Researcher: Which surface of the target, a GCN5-related N-acetyltransferase from Deinococcus, does this 91-residue minibinder cover?

The target is: MTDANVSIRLANDTDRDTVIRVFHDAGLDTDAALAEGTTYWVMERGGQAIGAIGLEHGDGASLLRGAAVVPQARQGGLGRRLVMSAINYAQGRGDRAIYMFSKGGDWGSFGFTQVPLAVVMGDIPDAPQIQAYRAKGERPGGTTWMRQLG

The starting binder is: SLSLEELVRRLREIAEAISRELSPEDRRELAEEVFKQFGGVLERYSDRISFSASDDSVSFRVPDTDDPFVKWVLEDLLEYLRKLFRRFARR

Structure prediction before any mutation:
């Protein structure tokens, strides 16, 4: 059941403020929005941005950054479409795995399994989120999830 | 949140319990599970963390370091070893 008025597109440089606003409205951390080397998507309905997701790239694997639909626009399936866009992109570039951090929810339905934080730190230590946490000395909150690709 | 010294102490305690209470076969299986999950990070950071599993023992070497990365790896390893120990000890 796809809403015909909802679309997802790659973000460009002019979308910076839009992505930040969507993450803020969804209650997500905005500190590293549009970090260099990060791919973002914007979900729009009727010309308005209602969601966004980011993907940080490492050597042969990727780390999700945010998955947000603003509260007033939430309906079934929109979050799934955002996540699948990022997964499909990671598969298309040949990644072995895609990771995420999450404070809630069961991501098993997307093929993710829980792994220790040390796994993503060992696989893609140069990912911007990993570097930021290490620099701050703050362990990432929530649970680390991994999906094997390929 | 435990200090590095307390993490190391607890890792030594679980290593001693594993050596004392698990059969050689169960220790080998446990070590295989540890390296399956943590082998990548242990290999990449072998200059700062080492984990050794031999026929009869499990041991750790952790240098004096300020790197929070080391602390986080040890936290994860402690939690994982506790889960494995509970699983194998009930067999």
């Amino acid at each position: 059941m796809t809403d015909a008025n909802v679309s997802i597109r790659l973000a460009n440089d002019t979308d910076r403020d839009t992505v930040i606003r969507v993450f803020h409205d969804a209650g997500l951390d905005t500190d590293a929005a549009l970090a260099e080397g990060t791919t973002y998507w914007v979900m729009e309905r009727g010309g308005q941005a209602i969601g966004a997701i980011g993907l940080e790239h490492g050597d042969g694997a990727s780390l999700l950054r945010g998955a947000a639909v603003v509260p007033q626009a939430r309906q079934g399936g929109l979050g799934r479409r955002l996540v699948m866009s990022a997964i499909n992109y990671a598969q298309g570039r040949g990644d072995r795995a895609i990771y995420m951090f999450s404070k809630g929810g069961d991501w098993g339905s997307f093929g993710f399994t829980q792994v220790p934080l040390a796994v993503v730190m060992g696989d893609i230590p140069d990912a911007p989120q990993i570097q930021a946490y290490r620099a701050k000395g703050e362990r990432p909150g929530g649970t680390t999830w991994m999906r094997q690709l390929g | 949140s435990l200090s590095l010294e307390e993490l190391v102490r607890r890792l030594r305690e679980i290593a001693e319990a594993i050596s004392r209470e698990l059969s050689p076969e169960d220790r080998r299986e446990l070590a295989e599970e540890v390296f399956k999950q943590f082998g990548g990070v242990l290999e990449r950071y072998s200059d700062r963390i080492s984990f050794s599993a031999s026929d009869d023992s499990v041991s750790f070497r952790v240098p004096d370091t300020d790197d929070p990365f080391v602390k986080w790896v040890l936290e994860d390893l402690l939690e994982y070893l506790r889960k494995l120990f509970r699983r194998f000890a009930r067999r």

Modeller: It covers helices and loops running roughly from target P116 to R139, with a largely nonpolar patch around A118 and M121 and two arginines, R134 and R139. The binder meets them mainly with helices 2 and 3. Every structure and outcome here is computed, and none comes from an assay. Each variant is compared with the parent, the best design so far, and residues numbered above 91 are always the target's.

Researcher: How's binding affected by E75W with D76E?

Modeller: Very negatively, in the prediction. In helix 3, the parent's E75 and D76 both form salt bridges with target R139, and D76 hydrogen-bonds to the backbone of L117 and A118. Tryptophan removes one charge and glutamate may overreach that backbone, but the variant has no reliable pose to check.

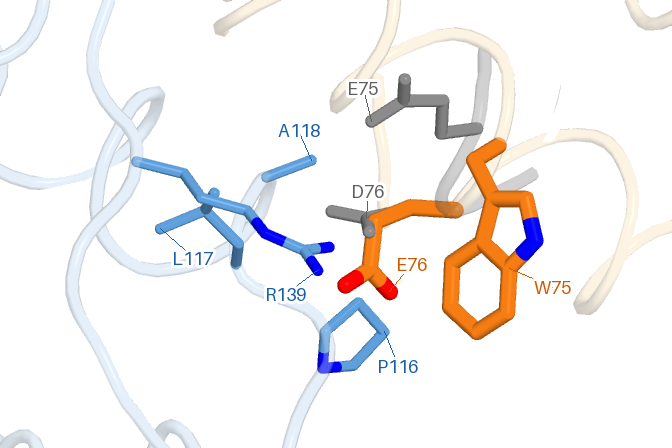
D76E and E75W near target P116, L117, A118 and R139, with old side chains gray, new ones orange and target residues blue. The close-ups each come from a single predicted structure, whose polar contacts are dashed; only those that persist from model to model count as bonds in the text.

Researcher: Tell me whether Y45H affects binding.

Modeller: It seems to: predicted binding weakens. Y45, in helix 2, only grazes target M121, P125 and R134, and histidine grazes G122 instead. Such faint contacts don't readily explain the loss.

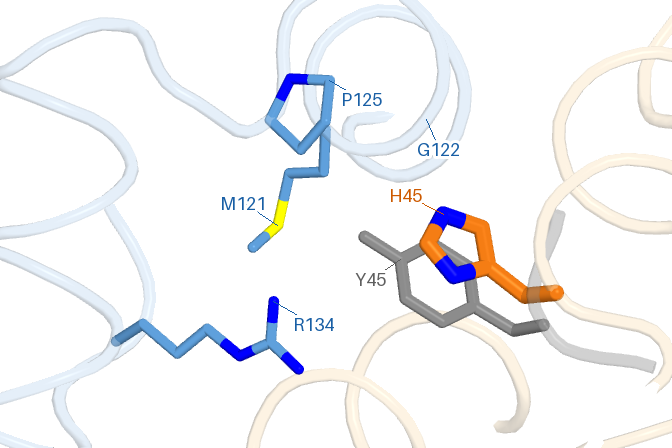
Y45H with target M121, G122, P125 and R134.

Researcher: What would you anticipate from F38Y?

Modeller: A decline in computed binding. Either ring rests on target P116 and A118 from helix 2, but binder D76 loses its packing against A118 as V73 picks some up. The added hydroxyl may unsettle a snug nonpolar fit.

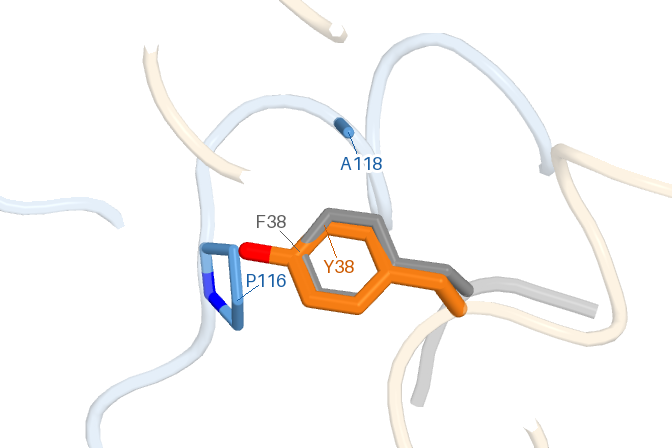
F38Y beside target P116 and A118.

Researcher: Is binding diminished in the G40K variant?

Modeller: No, it is predicted to be enhanced. Glycine makes no lasting contact from this spot in helix 2, whereas lysine lies against target G122 and D123 and forms a salt bridge with D123. That apparently outweighs the like charge of nearby R96. This variant becomes the parent.

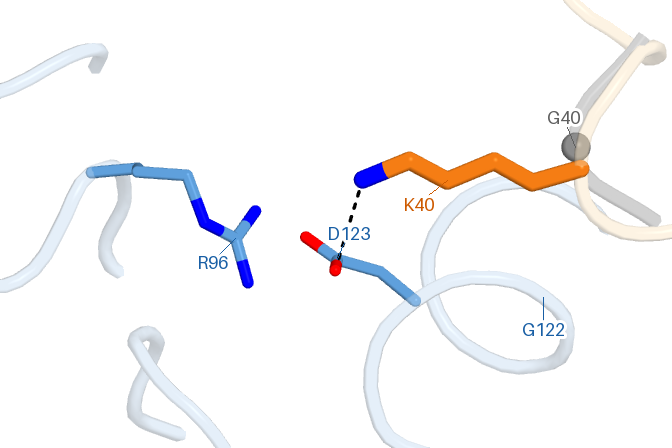
G40K with target R96, G122 and D123.

Researcher: Hypothetically, would Q37W with W72D make binding worse or better?

Modeller: Far worse, as modelled, with no dependable pose. Binder Q37 only brushes the target, but W72 in helix 3 touches L117, M121, Y133, R134 and G137 through R139. A small acid could hardly fill that space, though the bulk added at 37 may also hurt.

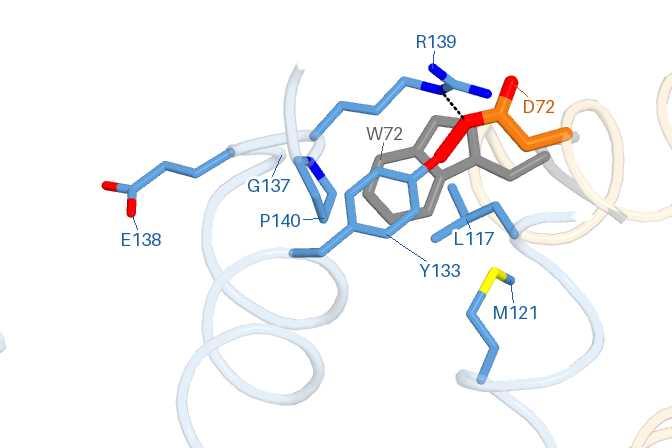
W72D among target L117, M121, Y133 and G137 through P140.

Researcher: How does V41F affect binding?

Modeller: Negatively, by a large predicted margin. V41 in helix 2 sits against target A118 and G122, and phenylalanine adds M121. However, binder D76 loses its packing and backbone hydrogen bond to A118, suggesting that the ring wedges that part of the interface open.

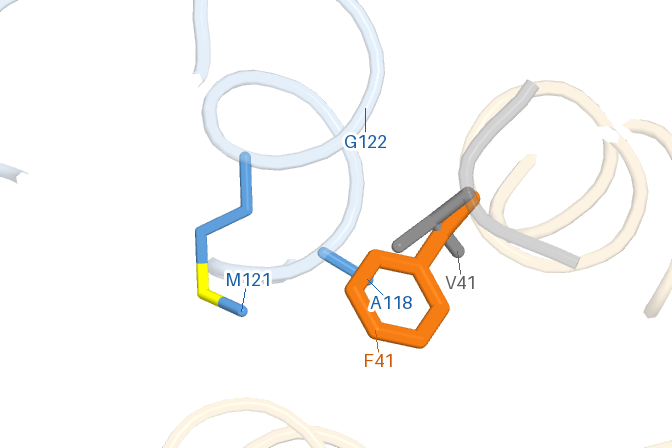
V41F with target A118, M121 and G122.

Researcher: Tell me whether R12K, K40A, S50R and V73I together affect binding.

Modeller: They don't appear to in the prediction, so the parent stays. Alanine gives up the salt bridge to target D123, while isoleucine in helix 3 firms up a faint contact with A118 and M121, so the two may cancel. Positions 12, in helix 1, and 50, in strand 1, have no stable target contact either way.

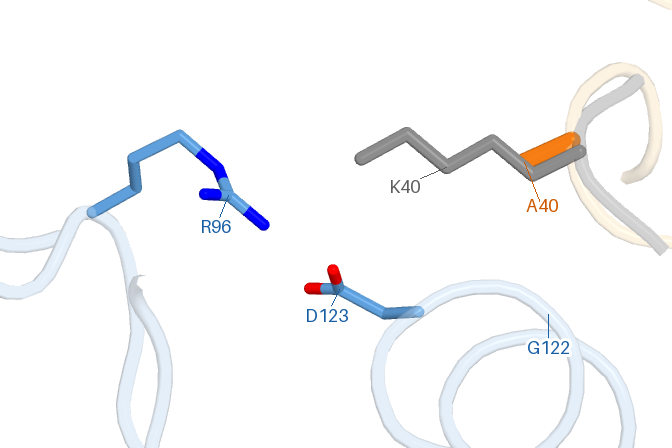
K40A with target R96, G122 and D123.

Researcher: What outcome would you expect from F38I, K40H, F69W and E75D?

Modeller: A steep decline in predicted binding. In the parent, F38 covers target P116 and A118, F69 in helix 3 meets M121, I130 and R134, and K40 and E75 make salt bridges. The variant can't be placed with confidence, and no single swap can be blamed.

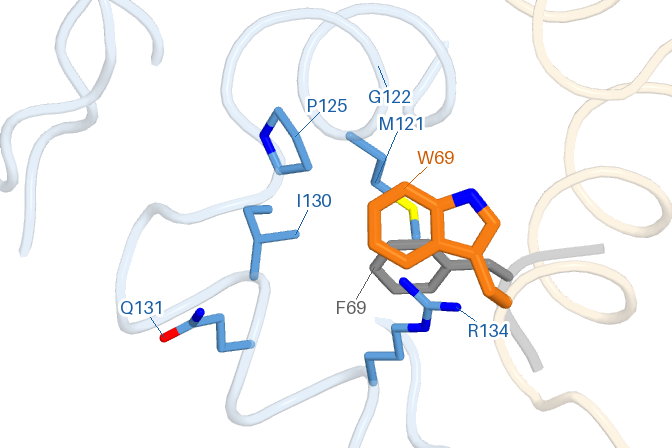
F69W near target M121, P125, I130 and R134.

Researcher: Is binding diminished with R44V and D76F?

Modeller: Yes, greatly, by the computation, and the pose is uncertain. R44 in helix 2 hydrogen-bonds to the backbone of target G122, as D76 does to L117 and A118. Neither new side chain can make such bonds, which probably matters.

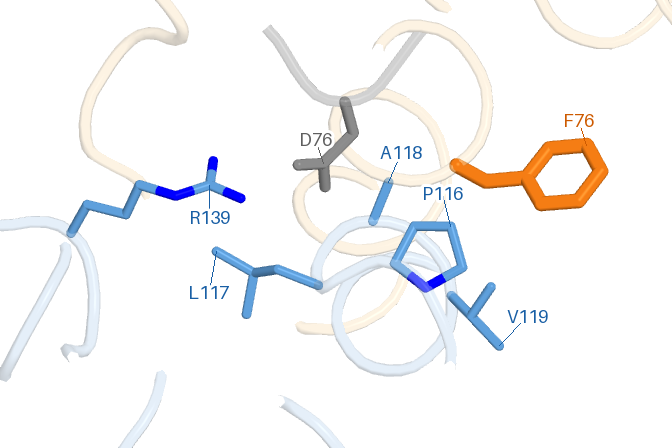
D76F, laid onto the parent's pose, with target P116 through V119 and R139.

Researcher: Would F38M, R48K, F69W and E75M make binding worse or better?

Modeller: Much worse, the prediction says. Lysine keeps the positive charge at loop position 48, near target R134 in the parent, while M75 cannot form the salt bridge to R139 and both phenylalanine sites change shape. Without a trustworthy pose, the cause stays open.

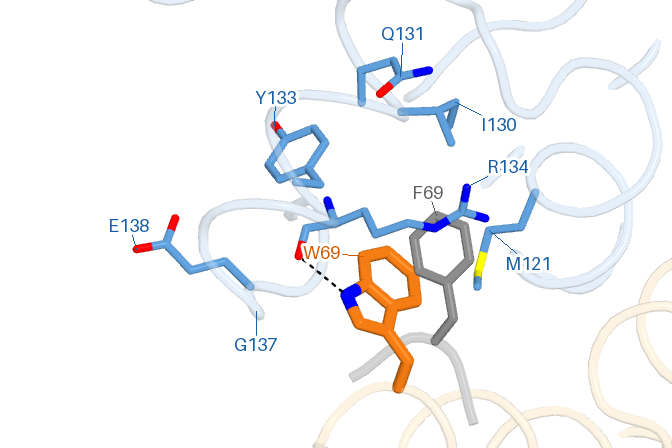
F69W with target M121, I130, Y133 and R134.

Researcher: How's binding affected by E75A with D76F?

Modeller: Negatively: modelled binding falls sharply, and no clear pose emerges. Both acids that pair with target R139 are gone, along with the carboxylate that holds the L117 and A118 backbone. Those polar groups are plausibly left without partners.

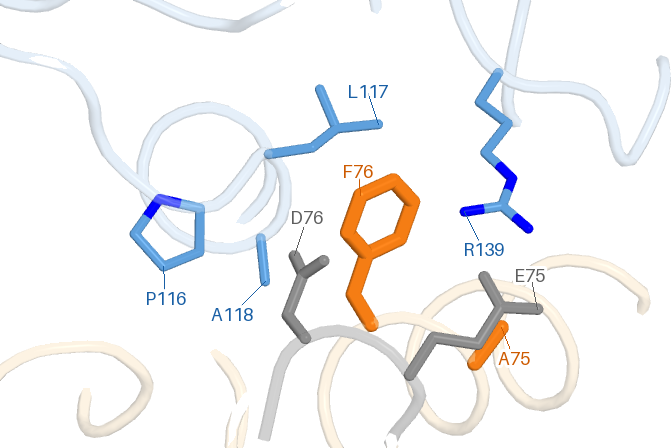
D76F and E75A near target P116, L117, A118 and R139.

Researcher: Tell me whether D67E with W72Q changes binding.

Modeller: It seems to: expected binding weakens drastically. D67, in the loop before helix 3, pairs with target R134, and glutamate keeps that charge with a longer reach. Glutamine lacks the broad face of W72, so I suspect that swap more, but there is no reliable pose to consult.

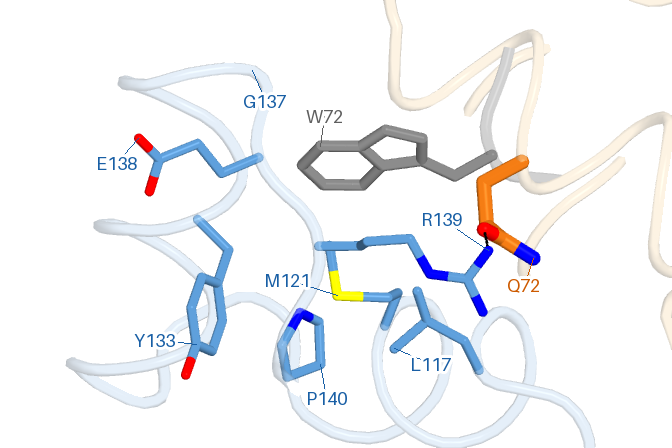
W72Q among target L117, M121, Y133 and R139.

Researcher: What would you anticipate from F69E with D76I?

Modeller: A large predicted decline. E69 gains a salt bridge to target R134 but leaves M121 and I130. I76 touches L117, M121 and R139 without the aspartate's hydrogen bonds or salt bridge, and binder R44 loses its bond to G122. The new contacts seem a poor exchange.

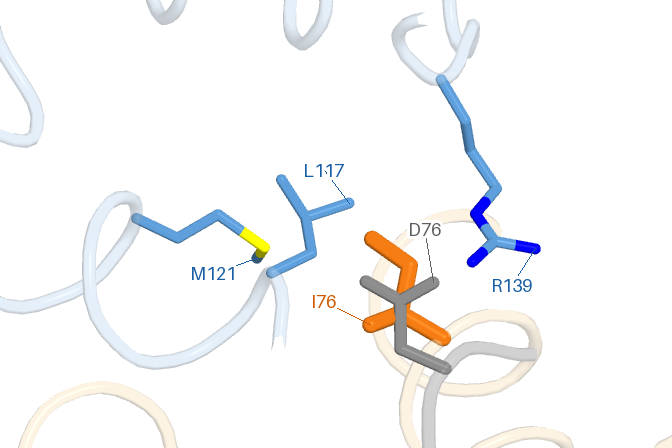
D76I, with the parent laid onto the new pose, near target L117, M121 and R139.

Researcher: Is binding diminished by W72Y alone?

Modeller: Yes, severely, as computed. Tyrosine stays on the target loop from G137 to R139, even hydrogen-bonding to the G137 and E138 backbone, but loses tryptophan's packing with L117, M121, Y133 and R134 and the backbone bond to R139. It apparently takes the larger double ring to span both loop and helices.

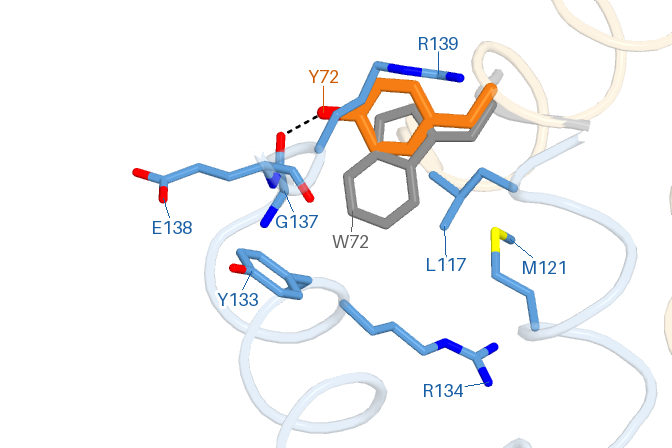
W72Y with target L117, M121, Y133, R134 and G137 through R139.

Researcher: Hypothetically, would D67N, P68Y, F69A and D76Y make binding worse or better?

Modeller: Far worse in the model, with no settled pose. The swaps remove the acids facing target R134 and R139, enlarge P68 where it rests on R134 and G137, and strip away the F69 ring. Their effects can't be separated here.

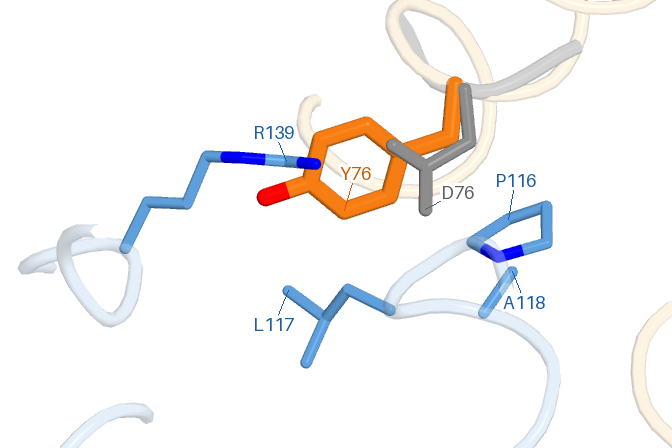
D76Y, laid onto the parent's pose, with target P116, L117, A118 and R139.

Researcher: How's binding affected by D55S with F69A?

Modeller: Positively, by the prediction, making this the new parent. Loop position 55 has no persistent target contact before or after. A69 keeps target R134 but gives up M121 and I130, while binder V41 and V73 now settle against M121. Removing the ring may let them close in, though D55S could contribute.

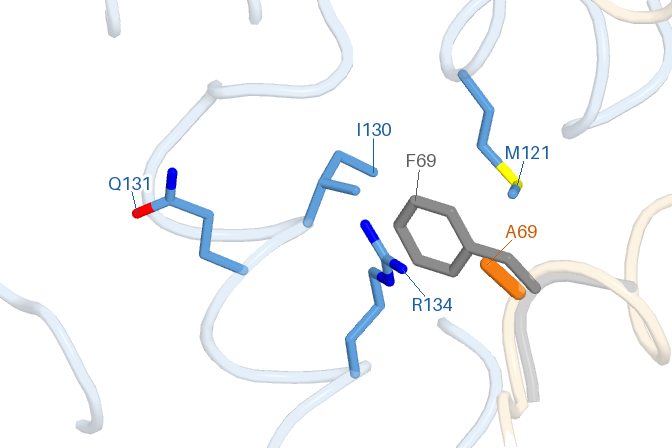
F69A near target M121, I130, Q131 and R134.

Researcher: Tell me whether E21A, Q37L, V41A and S54G affect binding.

Modeller: They seem to: predicted binding improves, and all four carry forward. In helix 2, L37 packs against target P116 and V119, which glutamine only skims. A41 keeps A118 but releases M121 and G122, and binder Y45 now lies against M121 and hydrogen-bonds to its backbone. Positions 21 and 54 hold no steady contact. Helix 2 may seat better, but no swap is isolated.

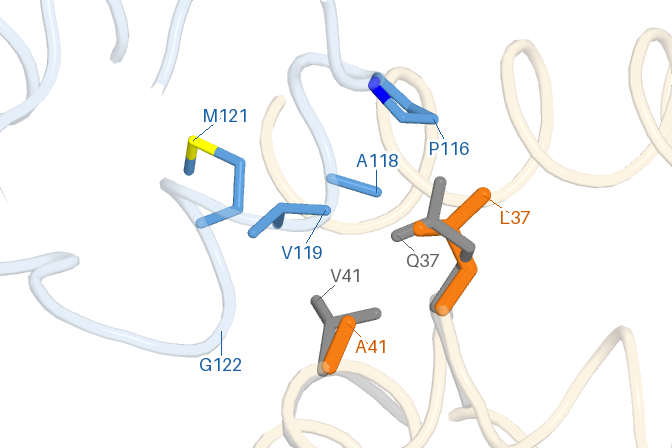
V41A and Q37L with target P116, A118, V119, M121 and G122.

Researcher: What outcome would you anticipate from Y45A?

Modeller: A decline in modelled binding. Alanine loses both the packing and the hydrogen bond at target M121 and gains nothing in return. Since histidine also falls short, tyrosine's reach and hydroxyl look useful.

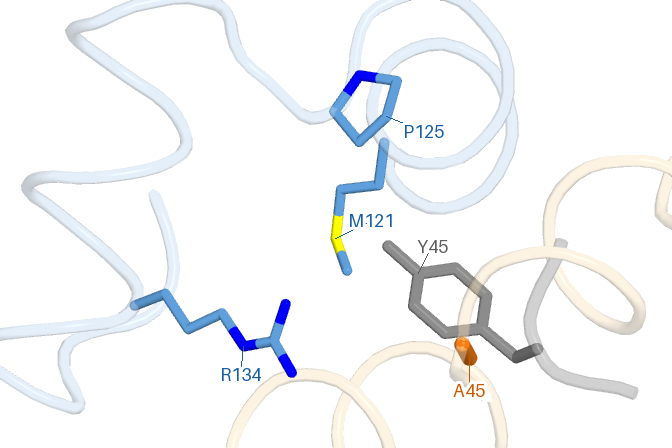
Y45A with target M121, P125 and R134.

Researcher: Which design comes out best overall?

Modeller: The one carrying E21A, Q37L, G40K, V41A, S54G, D55S and F69A. It is predicted to bind far better than the start, with a confidently modelled interface.

Its sequence is: SLSLEELVRRLREIAEAISRALSPEDRRELAEEVFKLFGKALERYSDRISFSAGSDSVSFRVPDTDDPAVKWVLEDLLEYLRKLFRRFARR

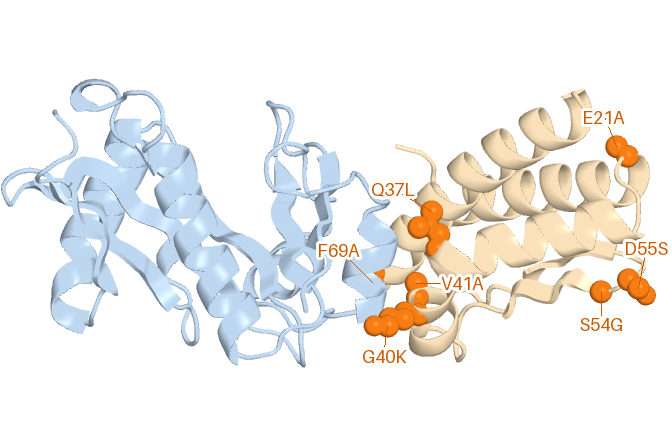
The whole final complex, with the target pale blue, the binder pale orange and side chains that differ from the start as orange spheres.

Researcher: So what does this target want from a binder?

Modeller: On helix 3, the predictions favor tryptophan at 72, spanning the target's helices and loop, and aspartate at 76, holding the L117 and A118 backbone and pairing with R139. Every variant that replaces either fares far worse, although D76 is never changed alone. Acids at 67 and 75 complement target R134 and R139, with their individual worth untested.

On helix 2, they favor phenylalanine at 38 over target P116 and A118, lysine at 40 for D123, and tyrosine at 45 for M121, with R44 retained against the G122 backbone. Leucine at 37 and alanine at 41 and 69 belong to favored combinations, suggesting that close, uncrowded packing suits this patch.

They argue against a bulky ring at 41, a hydroxyl at 38, smaller side chains at 45 or 72, and trading the polar bonds of D76 for hydrophobic bulk.